# Fitting a helical minibinder to a DUF7831 protein

The target is a DUF7831 domain-containing protein, and the sequence used here may be just one domain of it. Its binding site combines loops with neighbouring helical surface, presenting a mix of aromatic, aliphatic and charged side chains.

Target sequence: MPVLFQHHIARRDLRRNIDVLYVFGDNVARYGDGGQAAEMRNEPNGIGVATKYLPSMSEDAFFTNDPAAVEAQNRIIDQDMKPLFDKVKQGGIVIIPAAGLGTERAELRLRSPETWNYLQDKISALIRTANMFDKETKQ

Starting design, an 81-residue minibinder: MDILEKLLKEISKDPSLALLYAYVMKNYEEAEEIQKQPGALEKLMGFGVRGLASGKITAEEFREFVKELRRLFEEAEKENQ

In silico complex, binder last:
Amino acid sequence: MPVLFQHHIARRDLRRNIDVLYVFGDNVARYGDGGQAAEMRNEPNGIGVATKYLPSMSEDAFFTNDPAAVEAQNRIIDQDMKPLFDKVKQGGIVIIPAAGLGTERAELRLRSPETWNYLQDKISALIRTANMFDKETKQ
Amino acid sequence: MDILEKLLKEISKDPSLALLYAYVMKNYEEAEEIQKQPGALEKLMGFGVRGLASGKITAEEFREFVKELRRLFEEAEKENQ
């Protein structure tokens, strides 16, 4: 049960489950109330994973697919996901929106297919890591 | 001092922002022209994105750049009321 997917995450869910990390798609600048951040920003157990640079819809706000940008974006995702990996290695619970990350305002799959693929691989790695530690705890 | 000069003064005080300082100084003419345009705040934030996406500044420096820009433009707007 270490990585779960949830529909309709509300701020009260975070406050009721303070020992659970909730993930939301974020921007690198860490401001704005768009999308998933509306319910999760500024909560101590809300963890933003950047899928765009800025909260706006300007062209500069989006992740892009040129190689230098992909390298920078993937590094940022690694940094943002570190608390999630730490949590599951302790046997803790991480909840990801069922809609996914970067699937709405960020348009990540369209705008940066390479970073999109990297993010999916990292989520898969998170799930595998969580299952490893869950099995060890049970056994 | 204009927005850009105020920004540079603040970031020069913090050694952890040295790459940001260097990036802004290397591209000063571009940044100076941008600040004179309509929508200057959004365009200057985009200038910061290009620095981050090209590896010239760190994500932490980018966050401070955006935070300080938003603060300075808010202050300038209040002074013109």

On the target, loops supply Val28, Ala29, Arg30, Tyr31, Tyr53 and Leu54, while helices supply Asp60, Ala68, Ala69, Ala72 and Ile76. The binder faces them with its third and fourth helices. Every edit is to the binder, and each variant is built from the best design so far and compared with it. All structures and verdicts on binding come from computed predictions, not measurements.

## The face formed by helices 3 and 4

Q: What happens with Val49Ala, in helix 3?

A: It comes out about level with the starting design in the prediction and is not kept. Val49 rests against the target's Tyr53 and Leu54, whereas the shorter alanine reaches only Tyr53. Nearby, binder Arg50 gains packing against target Asp60, and binder Ala53 shifts its packing from target Ala69 to Tyr53. The gains and losses may cancel.

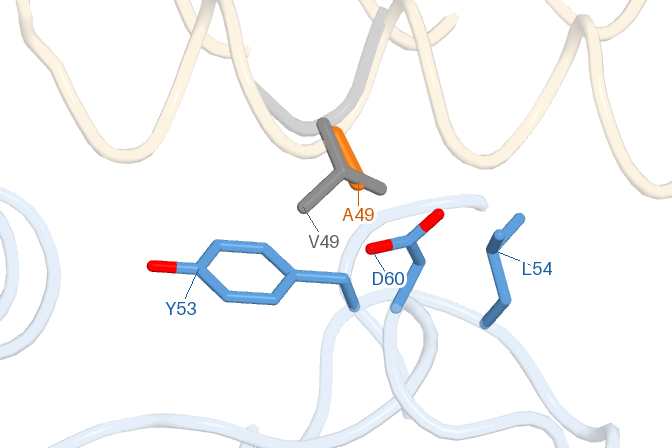
Val49Ala beside target Tyr53, Leu54 and Asp60, with the old side chain gray, the new one orange and the target's residues blue. Throughout, dashed lines are the polar contacts of just the one model drawn; the text goes by what most predictions agree on, which may be fewer bonds.

Q: How does the design fare with Glu42Ile, Phe62Trp and Arg70Met?

A: This variant comes out far behind, with no reliable predicted placement on the target. In the starting binder, Glu42 hydrogen-bonds to target Ser58, Phe62 nestles among target Val28, Ala29 and Leu54, and Arg70 lies against target Tyr31. Isoleucine cannot make that side-chain hydrogen bond, and tryptophan may be too bulky, but the effects cannot be separated.

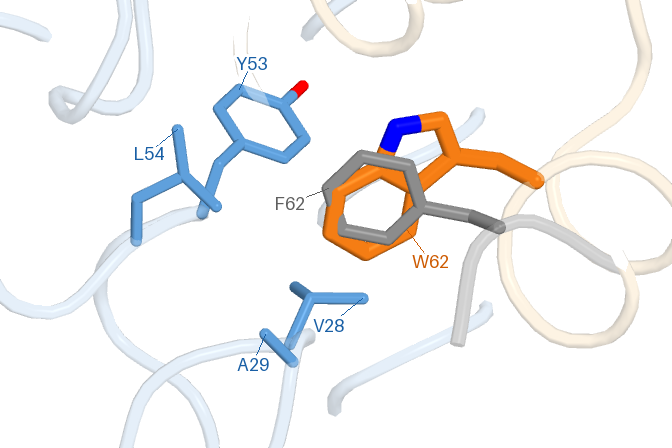
Phe62Trp with target Val28, Ala29, Tyr53 and Leu54.

Q: What about Leu52Ile, Phe62Glu and Val66Glu?

A: The prediction puts them far behind and cannot settle on a complex. All three original residues cover largely nonpolar surface: Leu52 meets target Tyr53 and Ile76, while Phe62 and Val66 share target Ala29 and Leu54. Burying two carboxylates there would probably be costly, since they must shed water, though the altered branching at 52 could also matter.

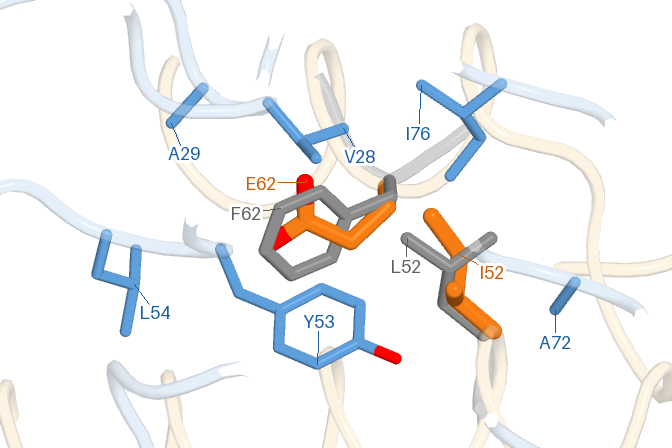
Phe62Glu and Leu52Ile laid onto the earlier design's pose, with target Val28, Ala29, Tyr53, Leu54, Ala72 and Ile76.

## The binder's ends, beyond the contact face

Q: Does Leu8Val, in helix 1, make a difference?

A: It finishes about even in the prediction. Neither leucine nor the smaller valine makes lasting contact with the target, and Leu8 stays.

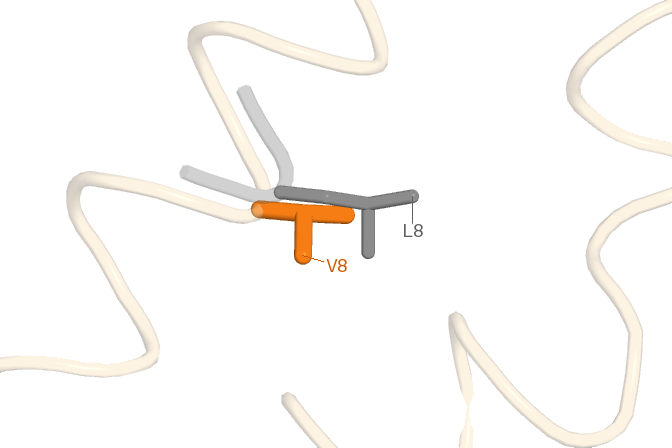
Leu8Val, with no target residue close enough to draw.

Q: And Glu79Ala, near the end of helix 4?

A: The predicted result is roughly a tie, so the edit is left out. Position 79 has no regular target partner with or without its charge. Elsewhere, binder Glu42 loses its packing against target Ser58, at no evident cost.

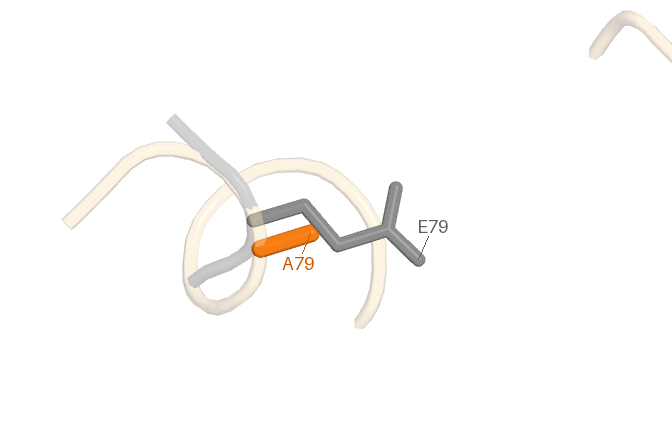
Glu79Ala, with no target residue in drawing range.

## Across the target's helices and loops

Q: What comes of Ala53Ser, Ala59Leu and Glu60Tyr?

A: The variant comes out behind in the prediction. Binder Ser53 still touches target Ala69, but the backbone-to-backbone hydrogen bond made by Ala53 is gone. Leu59 keeps alanine's contact with target Ile76, and binder position 60 remains unengaged. Meanwhile, binder Leu52 loses target Ile76, and Phe62 and Val66 both lose target Leu54. The larger side chains may be nudging the helices out of place.

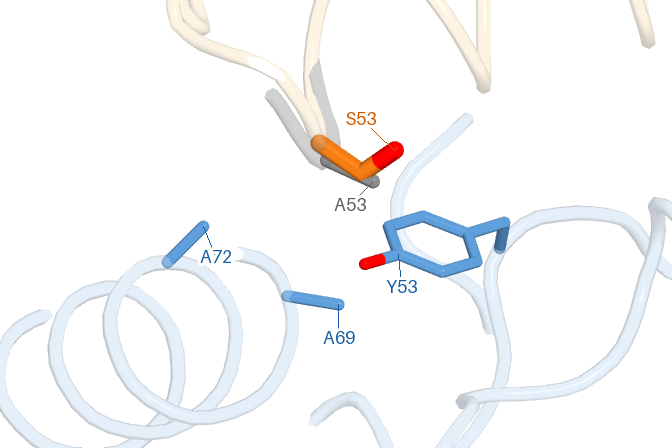
Ala53Ser near target Tyr53, Ala69 and Ala72.

Q: How do Val49Phe, Arg50Phe and Arg63Phe compare?

A: They fall far behind, and the predicted arrangement is unreliable. Binder Arg50 normally forms a salt bridge with target Asp60, while Arg63 hydrogen-bonds to the backbone of target Val28. A phenyl ring can do neither, and at 49 it might crowd target Tyr53 and Leu54. Any of these could contribute.

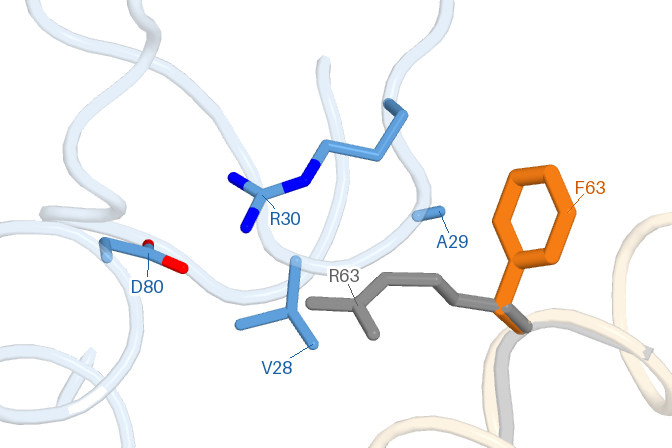
Arg63Phe laid onto the earlier design's pose, with target Val28, Ala29, Arg30 and Asp80.

Q: Where do Glu42Asp, Arg50Gly and Arg63Ser land?

A: They land far behind in the prediction, without a convincing docked structure. Asp42 has less reach toward target Ser58, and Gly50 cannot pair with target Asp60 and may loosen its helix. Ser63 removes a positive charge near target Arg30, but is probably too short to reach the backbone of target Val28. Any relief from repulsion appears to be outweighed.

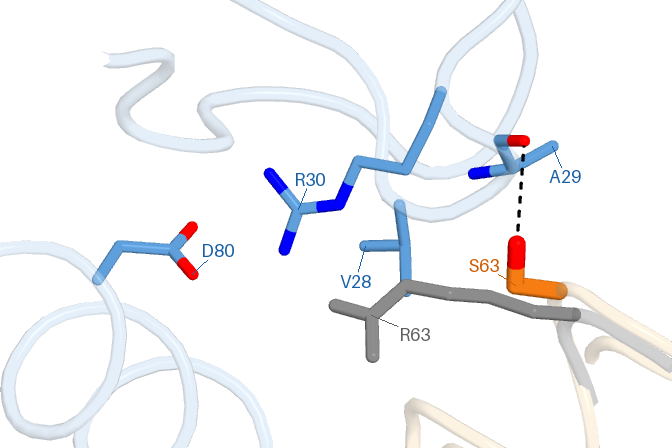
Arg63Ser alongside target Val28, Ala29, Arg30 and Asp80.

Q: What is the effect of Met45Phe, Val49Ala and Ala59Val?

A: Together they come out behind in the prediction. Phe45 retains methionine's contact with target Leu54 and adds Tyr31, Ala49 again gives up Leu54, and Val59 stays on target Ile76. Binder Arg50 and Ala53 gain the packing seen with Val49Ala alone, but Glu42 leaves target Ser58 and Leu52 leaves Ile76. Since Val49Ala alone is neutral, suspicion falls on the added bulk at 45 or 59, or on the combination.

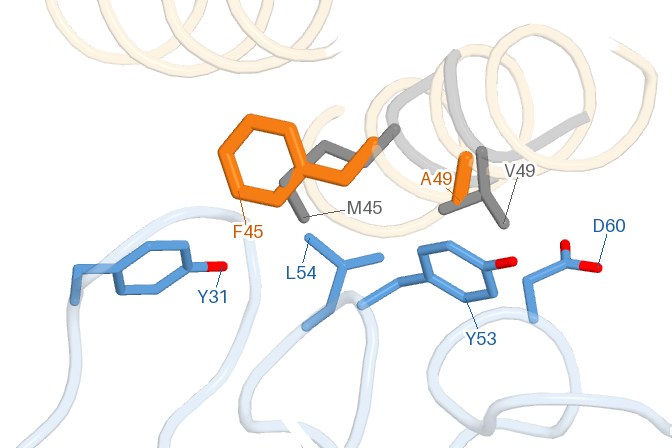
Val49Ala and Met45Phe with target Tyr31, Tyr53, Leu54 and Asp60.

Q: What does Glu42Asp do by itself?

A: It draws about level in the prediction and is not adopted. One methylene shorter, aspartate loses both the hydrogen bond and the packing with target Ser58. That contact seems dispensable, which points toward the other edits in the earlier variants that changed position 42.

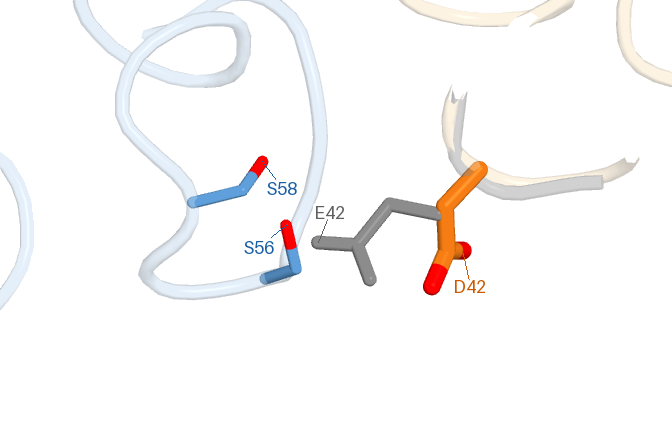
Glu42Asp near target Ser56 and Ser58.

Q: How does helix 4 take Arg63Tyr, Val66Glu and Arg70Tyr?

A: This variant ends up far behind, and no dependable complex is predicted. The original residues cover the target loop from Val28 to Tyr31, with Val66 also touching target Leu54. Plausibly, the rigid rings fit less well than flexible arginines, and glutamate is unwelcome on nonpolar surface. The starting design is still the best design so far.

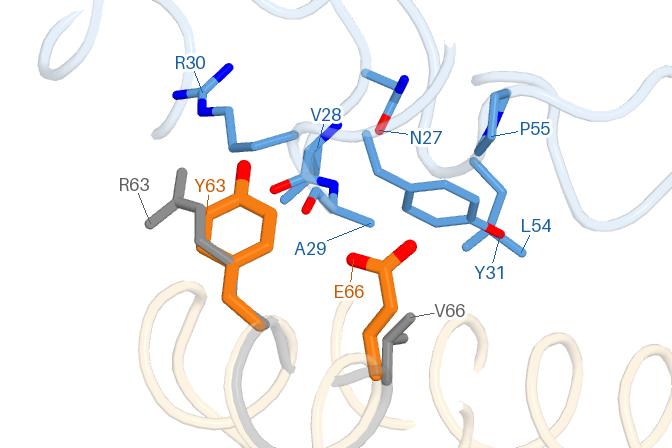
Arg63Tyr and Val66Glu laid onto the earlier design's pose, with target residues including Val28, Ala29, Arg30, Tyr31 and Leu54.

Q: What happens when Glu42Asp and Val49Ala are joined by Phe65Ile?

A: The trio comes out ahead in the prediction and becomes the best design so far. Its contact changes echo the single edits: Asp42 releases target Ser58, Ala49 keeps only target Tyr53, Arg50 leans on target Asp60, and Ala53 moves its packing from target Ala69 to Tyr53.

Position 65, in helix 4, has no consistent target contact before or after. Because the other two edits are neutral separately, Phe65Ile may help through the binder's internal packing, but it is not tested alone and the gain could require the combination.

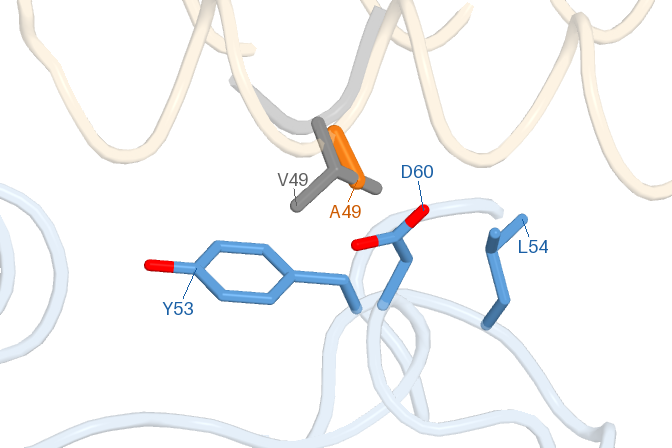
Val49Ala shown with target Tyr53, Leu54 and Asp60.

Q: With those three edits in place, what does Phe62Ser do?

A: It drops far behind, leaving the predicted placement uncertain. In the best design so far, the Phe62 ring touches target Val28, Ala29, Tyr53 and Leu54, bridging two loops. Small, polar serine presumably cannot fill that space. This single edit isolates the importance of Phe62 and is consistent with the setbacks of the variants carrying tryptophan or glutamate there.

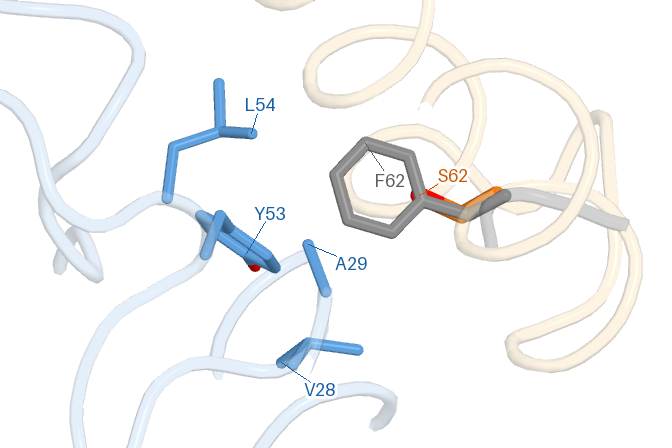
Phe62Ser laid onto the earlier design's pose, with target Val28, Ala29, Tyr53 and Leu54.

## The Ile76 and Leu54 patches of the target, and the binder's scaffold

Q: How do Leu17Val, Ala59Val and Glu68Phe fare?

A: The prediction places them behind. Binder positions 17, in a loop, and 68, in helix 4, have no stable target partner in either form. Val59 still meets target Ile76, but binder Leu52 loses that residue and Arg63 loses its packing against target Val28. Crowding at 59 is possible, as are indirect effects of the other edits.

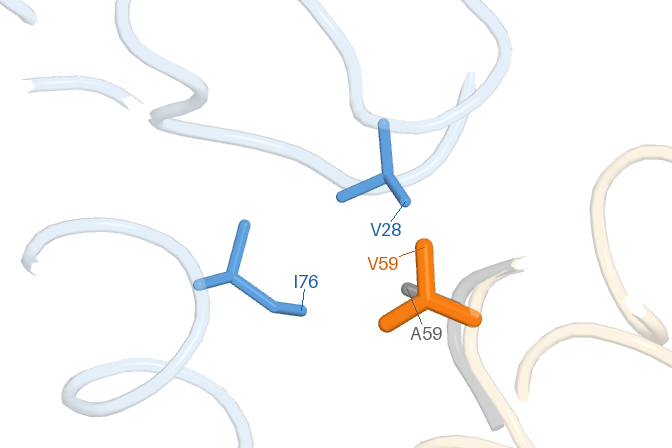
Ala59Val with target Val28 and Ile76.

Q: What about Lys9Glu, Ala22Asp and Met45Leu?

A: This set comes out ahead in the prediction, and all three edits carry forward. Leu45 sits against target Leu54 just as methionine does, while positions 9 and 22, in helices 1 and 2, stay off the interface. Leucine's lower flexibility or the binder's more negative charge might help, but the contacts do not explain the gain.

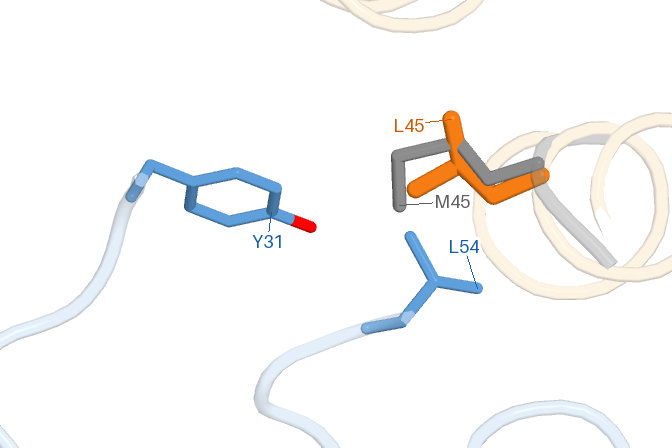
Met45Leu beside target Tyr31 and Leu54.

Q: What follows from Phe47Asn, Gly51Leu and Glu79Ala?

A: The variant comes out far behind in the prediction. Binder position 47 only grazes target Asp60 either way, and 51 and 79 make no lasting contact, so the interface offers no clear cause. With Glu79Ala neutral on the starting design, one inference is that losing a ring at 47 or adding bulk at 51 disturbs how helix 3 fits within the binder.

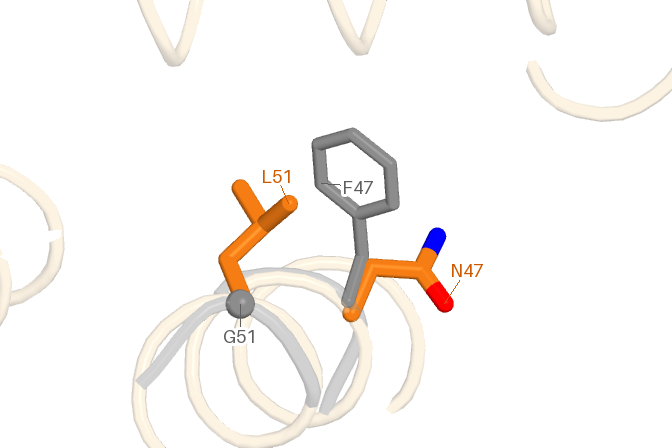
Phe47Asn and Gly51Leu, with no target residue near enough to show.

Q: How does Tyr28Arg, in the binder's helix 2, compare?

A: It moves ahead in the prediction and gives a new best design so far. An aromatic side chain becomes a flexible, positively charged one, yet neither holds a contact with the target. The benefit belongs to this edit, but its mechanism is unclear and presumably indirect.

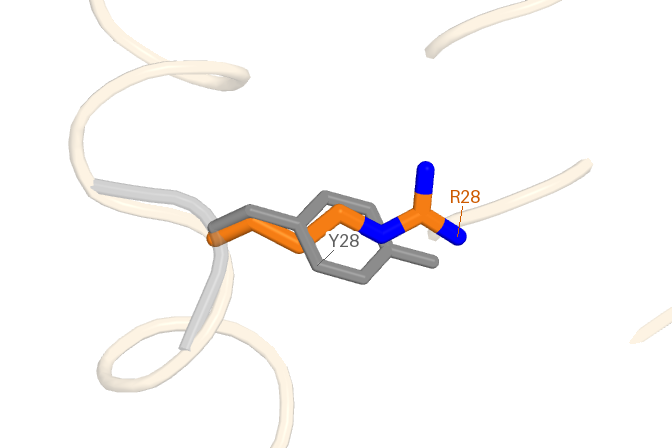
Tyr28Arg, with no target residue close enough to appear.

Q: What does Ala59Val do on its own?

A: It comes out about even in the prediction, so alanine stays. Both side chains touch target Ile76, and although binder Arg63 loses its packing against target Val28, Leu52 keeps its contacts. Valine is tolerated here, so it cannot simply be blamed for the earlier combinations that contain it.

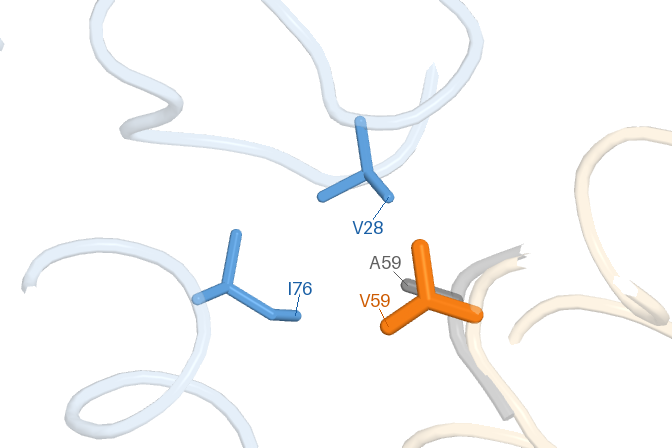
Ala59Val next to target Val28 and Ile76.

## The whole interface

The best design overall carries Lys9Glu, Ala22Asp, Tyr28Arg, Glu42Asp, Met45Leu, Val49Ala and Phe65Ile. It comes out far ahead of the start in the prediction, with a confidently modelled interface.

Final sequence: MDILEKLLEEISKDPSLALLYDYVMKNREEAEEIQKQPGALDKLLGFGARGLASGKITAEEFREIVKELRRLFEEAEKENQ

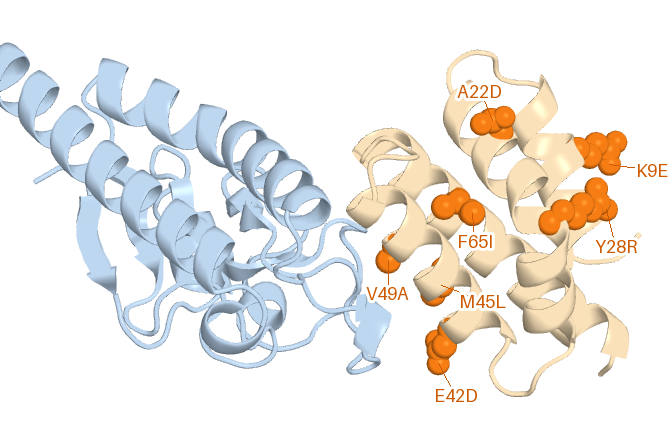
The final complex, with the target pale blue, the binder pale orange and the side chains that differ from the start as orange spheres.

The predictions favor a binder with a closely fitted nonpolar face. Phe62 has the clearest support, spanning the target's Val28, Ala29, Tyr53 and Leu54. Around it, binder Leu45 covers target Leu54, Leu52 joins target Tyr53 and Ile76, and Val66 meets target Ala29 and Tyr31. Small side chains suit binder positions 49 and 59, where alanine and valine both serve, and Ala53 accommodates a backbone hydrogen bond to target Ala69.

The favored designs also keep three arginines: Arg50 for the salt bridge to target Asp60, Arg63 for the backbone of target Val28, and Arg70 against target Tyr31. Their individual worth is less certain, because they are replaced only in combinations. The hydrogen bond to target Ser58 appears optional.

Every predicted gain includes an edit outside the contact face, so the supporting helices deserve attention too. Above all, the predictions favor keeping Phe62 and avoiding combinations that put acids on the nonpolar patch, strip away the interface arginines or crowd the binder's small residues with bulky replacements.